The target is an HPr domain-containing protein from bacteria.

Target sequence: MGAVSKDVTIVNKRGLHARASAKFVGTVAEMDGCRVTVTKDGTCAGGGSILGLMMLGAAKGDTVTLSCEGEAQEARLAELVELVETGFGEE

Starting minibinder sequence: GFEEFKKDIEEDMLDAIRLIPLFRGAEIERIPMRDLSSDTVRTSAYLIETSGRRYILANRGTLLPDGAERWKYSLRPQ

Predicted complex (target, then binder):
Amino acid sequence: MGAVSKDVTIVNKRGLHARASAKFVGTVAEMDGCRVTVTKDGTCAGGGSILGLMMLGAAKGDTVTLSCEGEAQEARLAELVELVETGFGEE
Amino acid sequence: GFEEFKKDIEEDMLDAIRLIPLFRGAEIERIPMRDLSSDTVRTSAYLIETSGRRYILANRGTLLPDGAERWKYSLRPQ
Repeated sequence: MGAVSKDVTIVNKRGLHARASAKFVGTVAEMDGCRVTVTKDGTCAGGGSILGLMMLGAAKGDTVTLSCEGEAQEARLAELVELVETGFGEE
Repeated sequence: GFEEFKKDIEEDMLDAIRLIPLFRGAEIERIPMRDLSSDTVRTSAYLIETSGRRYILANRGTLLPDGAERWKYSLRPQ
């Protein structure tokens, strides 16, 4: 069973800034047994790293690839996709 | 507007300092940056000292015409 992935477009005004990255990391912290990564333009960050996510520089309109491999990977990917598509709860 | 954008950058830098575990308990000093003539670009930078190490955390933000904010972070040892 291999990883599942999906491309998603950043929709919030500030993109993957500090608070958005922290919310993503907080969600990933509940996903024991699943490896999560976020990739932008060939650069990959671990889903558990606030600094790494911020360093991707993903802005509104950018596409990132979310990848999940492990326990409940399809449901967990869907949850992370929804978090990004709803703008991390931001405008 | 650009004044709100500048506030957004400063709030985010302080959030990053509070949220990133590497910086927990660090001494923080804002580095004065020259005010640029541009009304679309703003850089904010902080000197961070923790565990005997010094870092410069910076964010160069650009305000796009559609109101989106593009931010580029850097972290460099000093």

All structures and binding outcomes described here are computed predictions, and none has been measured.

## Design 1: positions 20, 74 and 75

The binder edits Ile20Tyr, Ser74Phe and Leu75Phe are together predicted to impair binding. Ile20, in a binder loop, rests against the target's hydrophobic Ile50, Leu51 and Met54, whereas tyrosine keeps only Leu51. On binder strand 4, Phe75 also reaches that leucine, but Phe74 finds no lasting partner. Tyrosine may fit the patch poorly, although its effect is not isolated. The starting design remains the parent sequence, the best so far and the base for further edits.

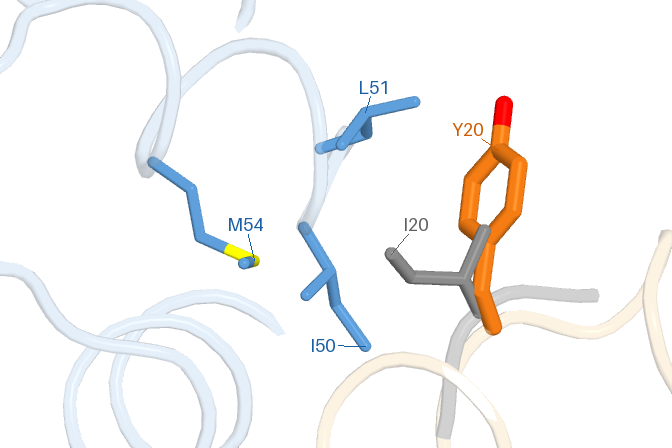
Ile20Tyr beside target Ile50, Leu51 and Met54, with the old side chain gray, the new one orange and target residues blue. Only one of the repeated predictions is pictured each time, with dashes for its possible hydrogen bonds; the text follows the consensus of the predictions, so the two can differ.

## Design 2: positions 7 and 24

Lys7Ala with Arg24Lys is predicted to improve binding. Ala7, in binder helix 1, only grazes target Arg14, and loop position 24 has no stable contact before or after. Elsewhere, binder Asp12 trades its hydrogen bond to target His17 for a salt bridge to Arg19, binder Leu19 reaches target Ile50, and binder Asp8 loses its salt bridge to target Lys13. Removing a positive charge near an arginine may help, but the contacts offer no clear explanation. Both edits enter the parent sequence.

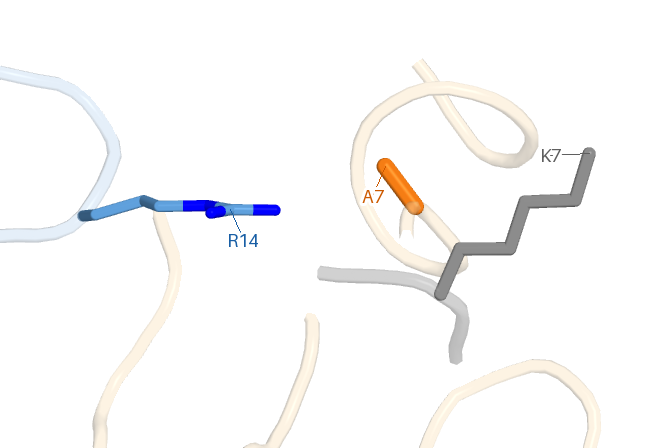
Lys7Ala shown with target Arg14.

## Design 3: positions 12, 19 and 71

Combining Asp12Glu, Leu19Phe and Trp71Arg is predicted to impair binding, so the parent sequence stays. Binder position 12 gives up its salt bridge to target Arg19 for contacts with His17 and Ala18, while binder Phe19 touches more of the target than leucine does. On strand 4, binder Arg71 still lies against target Arg14 and His17, but now brings like charges together. That repulsion is one plausible cost.

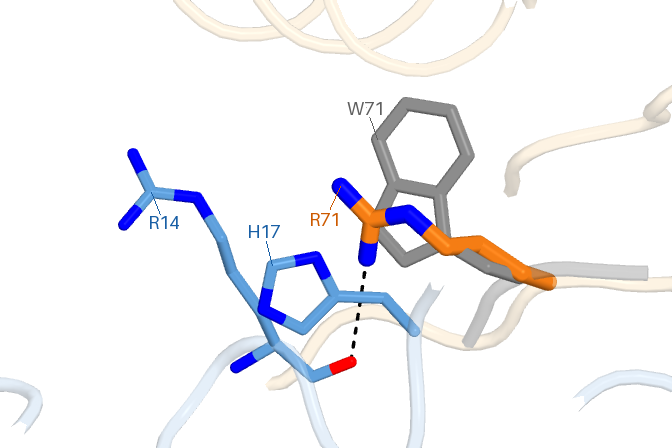
Trp71Arg beside target Arg14 and His17.

## Design 4: positions 67 and 70

Gly67Trp and Arg70Asn are predicted to impair binding severely, and both are dropped. In the parent sequence, Arg70 forms a salt bridge with target Asp62, hydrogen bonds to the backbone of Gly57 and touches Ala59. Binder Gly67 just brushes target Lys13. The variant cannot be placed reliably on the target, so any cause is an inference: asparagine lacks arginine's reach and charge, and tryptophan may not fit where glycine sits.

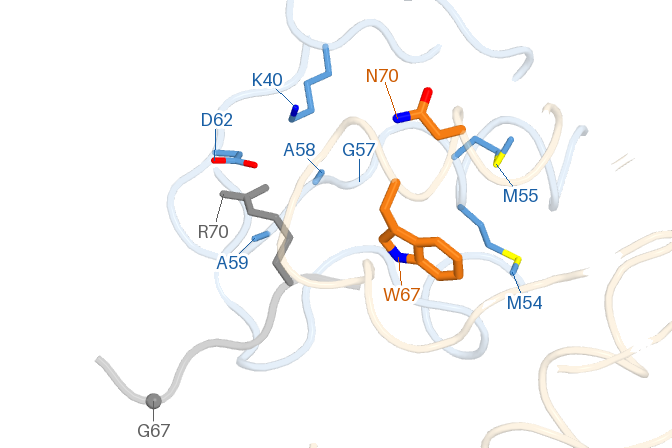
Arg70Asn and Gly67Trp overlaid on the parent's pose, with target residues including Lys40, Gly57, Ala59 and Asp62.

## Design 5: positions 10, 53 and 69

Together, Glu10Arg, Arg53Glu and Glu69Tyr are predicted to improve binding. Only position 69, on strand 4, contacts the target. Tyrosine keeps the backbone hydrogen bond to target Lys13 and gives up a salt bridge to Arg14, but lies against both residues, whose long side chains can suit an aromatic ring.

Helix 1 changes partners too. Binder Glu4 and Glu11 gain salt bridges to target Arg14 and Arg19 respectively, and binder Asp12 returns from target Arg19 to His17. No single edit can take the credit, and all three join the parent sequence.

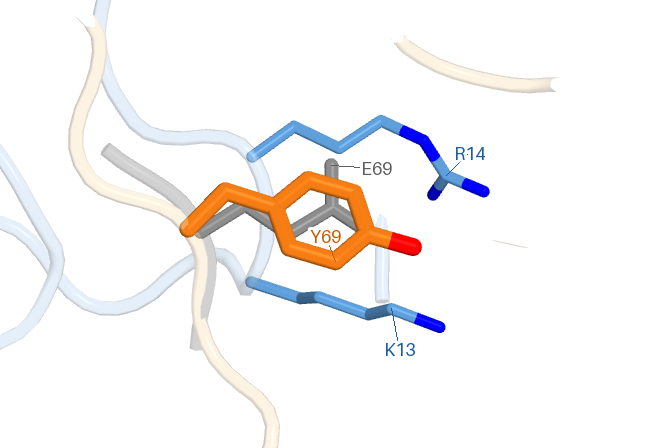
Glu69Tyr with target Lys13 and Arg14.

## Design 6: positions 61 and 71

With Gly61Ala and Trp71Ile, predicted binding is about the same. Binder Trp71 hydrogen bonds to the backbone of target Arg14 and leans on His17, while isoleucine makes only glancing contact. Position 61, on strand 3, does not engage the target. The tryptophan's contacts therefore seem less important than they look. The parent sequence is kept.

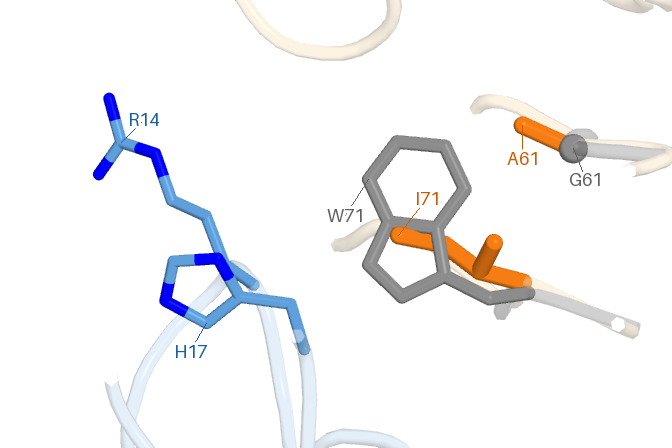
Trp71Ile and Gly61Ala, with target Arg14 and His17.

## Design 7: positions 47 and 62

Leu47Val plus Thr62Ile is predicted to leave binding essentially unchanged. These positions on binder strands 2 and 3 have no lasting target contact with either the old or the new side chains, which fits the outcome. Neither edit is carried forward.

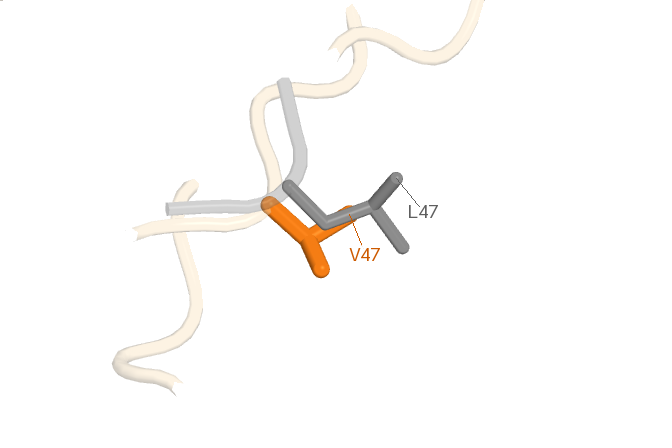
Leu47Val, with no target residue near enough to draw.

## Design 8: positions 15 and 70

The pair Asp15Glu and Arg70Gln is predicted to impair binding and is set aside. Although it keeps its charge, binder Glu15 loses the salt bridge to target Arg19. Binder Gln70 only skims target Ala59, losing the links to Asp62 and Gly57. Removing a positive charge near target Lys40 apparently does not make up for these losses, though either edit could be responsible.

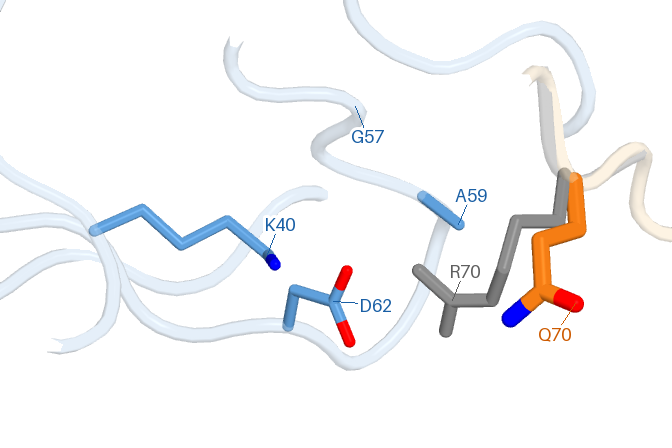
Arg70Gln among target Lys40, Gly57, Ala59 and Asp62.

## Design 9: positions 50 and 71

Predicted binding hardly moves with Thr50Val and Trp71Ile. Position 50, on binder strand 2, stays out of the interface, and isoleucine again loosens the contact with target Arg14 and His17. This supports the view that tryptophan is dispensable here. The parent sequence does not change.

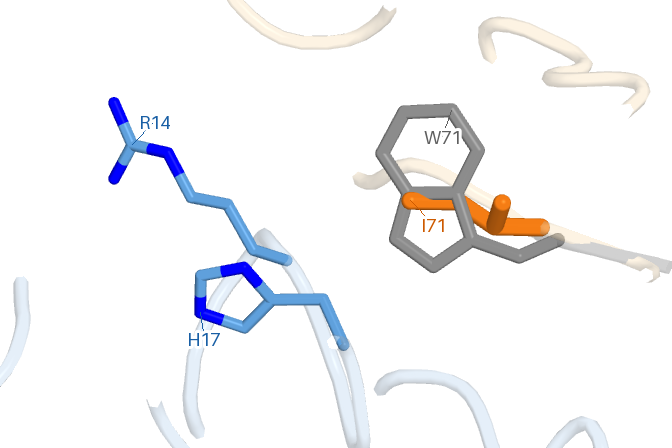
Trp71Ile next to target Arg14 and His17.

## Design 10: positions 58, 68 and 76

Ala58Ser, Ala68Ser and Arg76Ser are predicted to have little effect on binding. On strand 4, binder Ser68 sits against target Lys13 and Lys60 just as alanine does, suggesting that either small side chain fits. Binder positions 58 and 76 have no persistent target partner. None of the edits is retained.

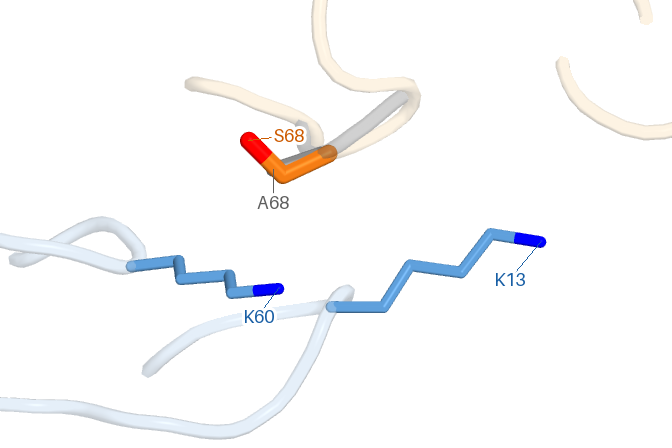
Ala68Ser with target Lys13 and Lys60.

## Design 11: positions 12, 71 and 73

Asp12Leu, Trp71Ile and Tyr73Val are predicted to impair binding greatly and are discarded. No dependable bound arrangement emerges. In the parent sequence, Asp12 hydrogen bonds to target His17 and the backbone of Ala18, and binder Tyr73 rests on target Met54. A leucine side chain cannot make those bonds, and valine has less reach than tyrosine. Since Trp71Ile is tolerated in designs 6 and 9, suspicion falls on the other two edits.

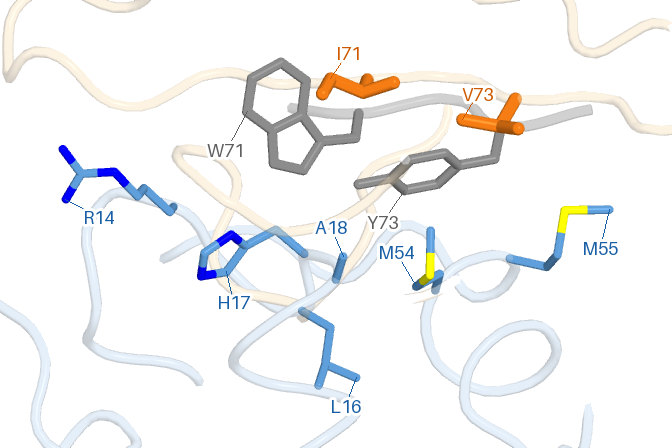
Trp71Ile and Tyr73Val overlaid on the parent's pose, with target residues including Arg14, His17 and Met54.

## Design 12: positions 29 and 48

Glu29Leu and Ile48Lys leave predicted binding about level. Neither site, on binder strands 1 and 2, engages the target. Elsewhere, binder Glu4 loses its salt bridges to target Lys13 and Arg14, while binder Asp12 and Leu19 gain contact with target Ala18. These shifts may offset each other or simply matter little. The parent sequence stands.

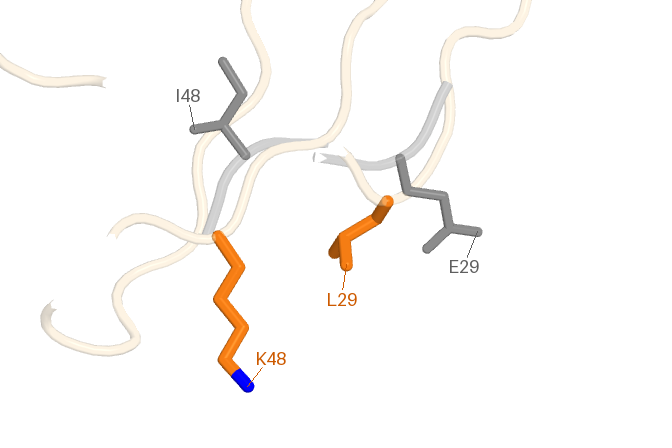
Glu29Leu and Ile48Lys, with no target residue close enough to show.

## Design 13: positions 11, 12 and 15

The helix 1 edits Glu11Lys, Asp12Gln and Asp15Arg are predicted to impair binding sharply. Binder Glu11 and Asp15 both form salt bridges with target Arg19 in the parent sequence. Reversing their charges probably turns attraction into repulsion, and glutamine may disturb the hydrogen bonds to target His17 and Ala18. The variant's placement is too uncertain to confirm this, and the edits are not kept.

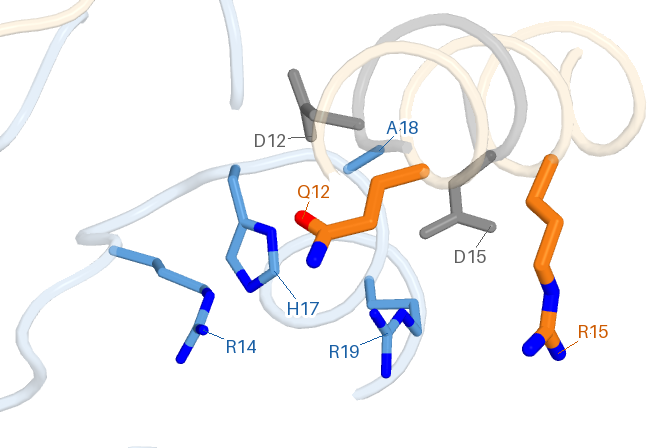
Asp12Gln and Asp15Arg overlaid on the parent's pose, beside target Arg14, His17, Ala18 and Arg19.

## Design 14: positions 8, 19 and 71

A design carrying Asp8Tyr, Leu19Val and Trp71Asp is predicted to impair binding. Binder Tyr8 touches target Arg14 and His17, but cannot replace aspartate's salt bridge to that arginine. Binder Val19 keeps target Ala22 and exchanges Arg19 for Ile50. Binder Asp71 makes only faint contact, and Glu4 loses its salt bridges too. Weaker charge pairing around target Arg14 may contribute, though the edits cannot be separated. The parent sequence is retained.

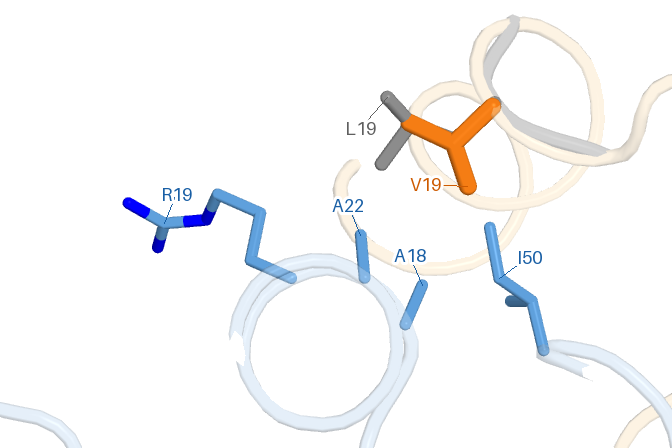
Leu19Val near target Ala18, Arg19, Ala22 and Ile50.

## Design 15: positions 68 and 71

Ala68Ser combined with Trp71Ile is predicted to be roughly neutral for binding. Serine preserves the contacts with target Lys13 and Lys60, and isoleucine sits loosely by target Arg14, His17 and Gly57. Edits tolerated in separate designs thus appear tolerated together, but neither is adopted.

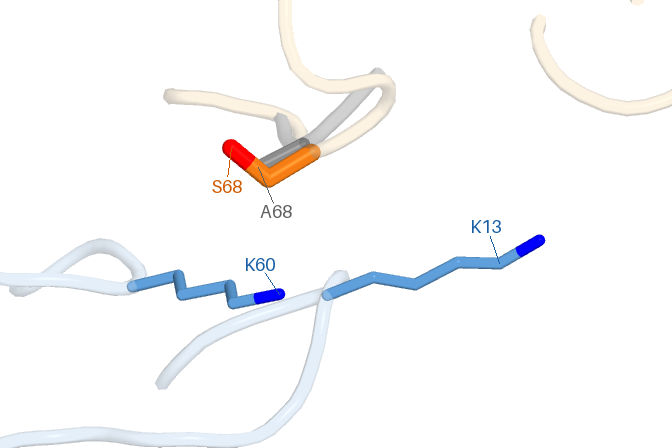
Ala68Ser beside target Lys13 and Lys60.

## Design 16: positions 11 and 12

Glu11His and Asp12Val are predicted to impair binding heavily, leaving the parent sequence in place. The variant has no trustworthy modelled position on the target. The edits remove an acidic partner of target Arg19 and the carboxylate that bonds to target His17 and Ala18. As in designs 11 and 13, a large loss accompanies the replacement of binder Asp12 with an uncharged residue.

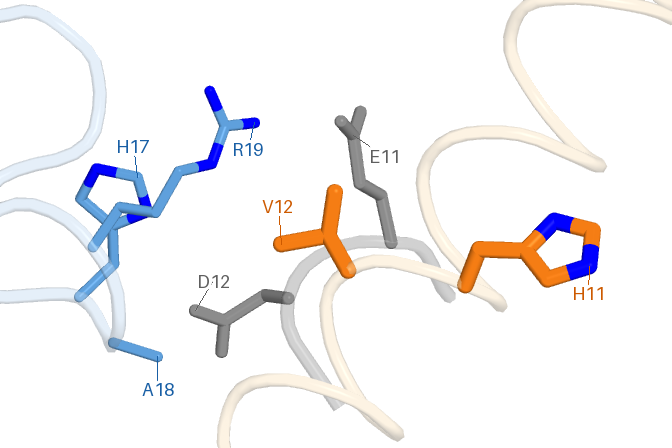
Asp12Val and Glu11His overlaid on the parent's pose, with target His17, Ala18 and Arg19.

## Design 17: positions 20, 69 and 75

Ile20Val, Tyr69Gln and Leu75Phe are predicted to impair binding and go no further. Binder Val20 still meets target Ile50 and Leu51, and binder Phe75 settles against target Leu51 and Met55. Binder Gln69 retains the backbone hydrogen bond to target Lys13 but loses the close packing with Lys13 and Arg14. This fits a useful role for the tyrosine ring, although Leu75Phe also appears in the unfavorable design 1 and may share the blame.

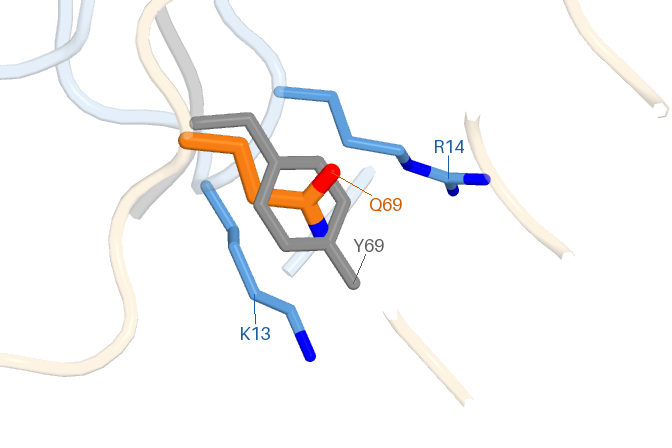
Tyr69Gln alongside target Lys13 and Arg14.

## Design 18: positions 12 and 15

Introducing Asp12Ser and Asp15Trp is predicted to impair binding by a wide margin. Binder Ser12 scarcely reaches target His17 and Ala18, and the hydrogen bonds disappear. Binder Trp15 lies against target Arg19 but cannot form a salt bridge, and binder Ile20 slips off target Ile50. Added bulk seems a poor substitute for these polar interactions. Both edits are dropped.

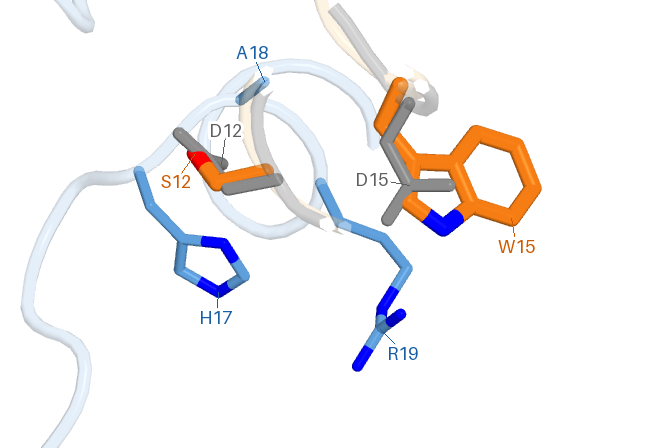
Asp15Trp and Asp12Ser with target His17, Ala18 and Arg19.

## Design 19: positions 12, 20 and 74

Asp12Glu, Ile20Phe and Ser74Leu are predicted to impair binding, and the parent sequence is unchanged. The direct contacts do not explain this: binder Glu12 keeps the hydrogen bonds to target His17 and Ala18, binder Phe20 still meets target Ile50 and Leu51, and position 74 remains peripheral. Elsewhere, binder Ala16 loses target Met54 and binder Glu4 loses its salt bridge to target Arg14, so the larger side chains may shift the fit.

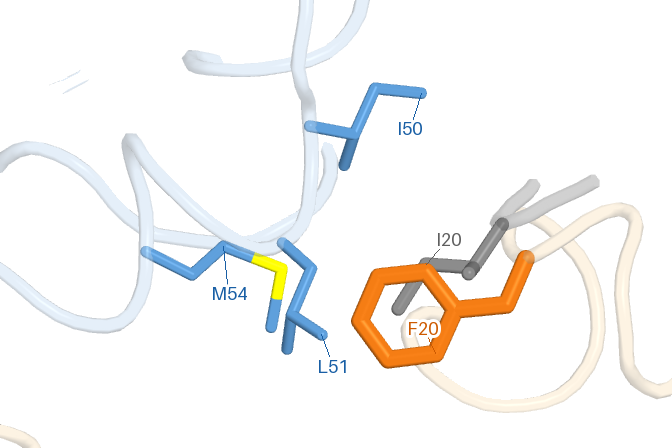
Ile20Phe beside target Ile50, Leu51 and Met54.

## What the predictions favor

The best overall is design 5, which carries Lys7Ala, Glu10Arg, Arg24Lys, Arg53Glu and Glu69Tyr. It is predicted to bind far better than the starting design, and its interface is modelled with confidence.

Final sequence: GFEEFKADIREDMLDAIRLIPLFKGAEIERIPMRDLSSDTVRTSAYLIETSGERYILANRGTLLPDGAYRWKYSLRPQ

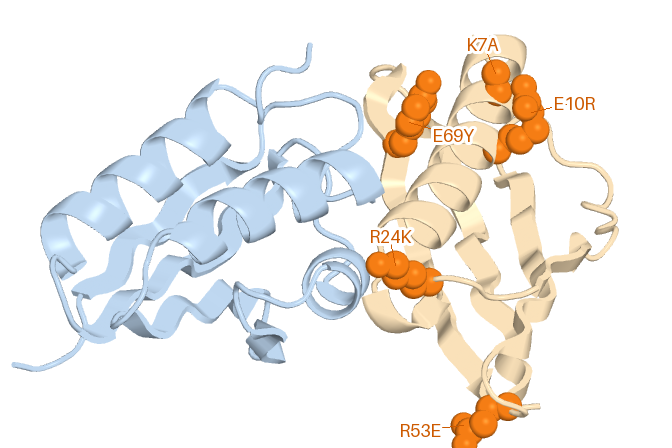
The final complex, with the target pale blue, the binder pale orange and side chains that differ from the start as orange spheres.

The predictions favor an acidic face on binder helix 1, with Glu4 and Asp8 facing the target's Lys13 and Arg14 region, and binder Glu11 and Asp15 pairing with target Arg19. Binder Asp12, bonded to target His17 and the Ala18 backbone, appears central. Every design that replaces it fares worse, and far worse when the charge is lost, although it is never edited alone.

Beside these charges, the favored design has aliphatic side chains: binder Ala16, Leu19 and Ile20 cover target Met54, Ala22, Ile50 and Leu51. On strand 4, the predictions favor tyrosine at 69 against target Lys13 and Arg14, and arginine at 70 reaching target Asp62 and Gly57, with binder Tyr73 retained against target Met54. Position 68 accepts alanine or serine, and position 71 accepts tryptophan or isoleucine.

The predictions argue against neutralizing or reversing the helix's interface acids, or shortening Arg70 to a neutral amide. More tentatively, they disfavor a charge at binder position 71 and aromatic rings at 20 or 75. Because every edit comes with others, each of these preferences is an inference from combined changes.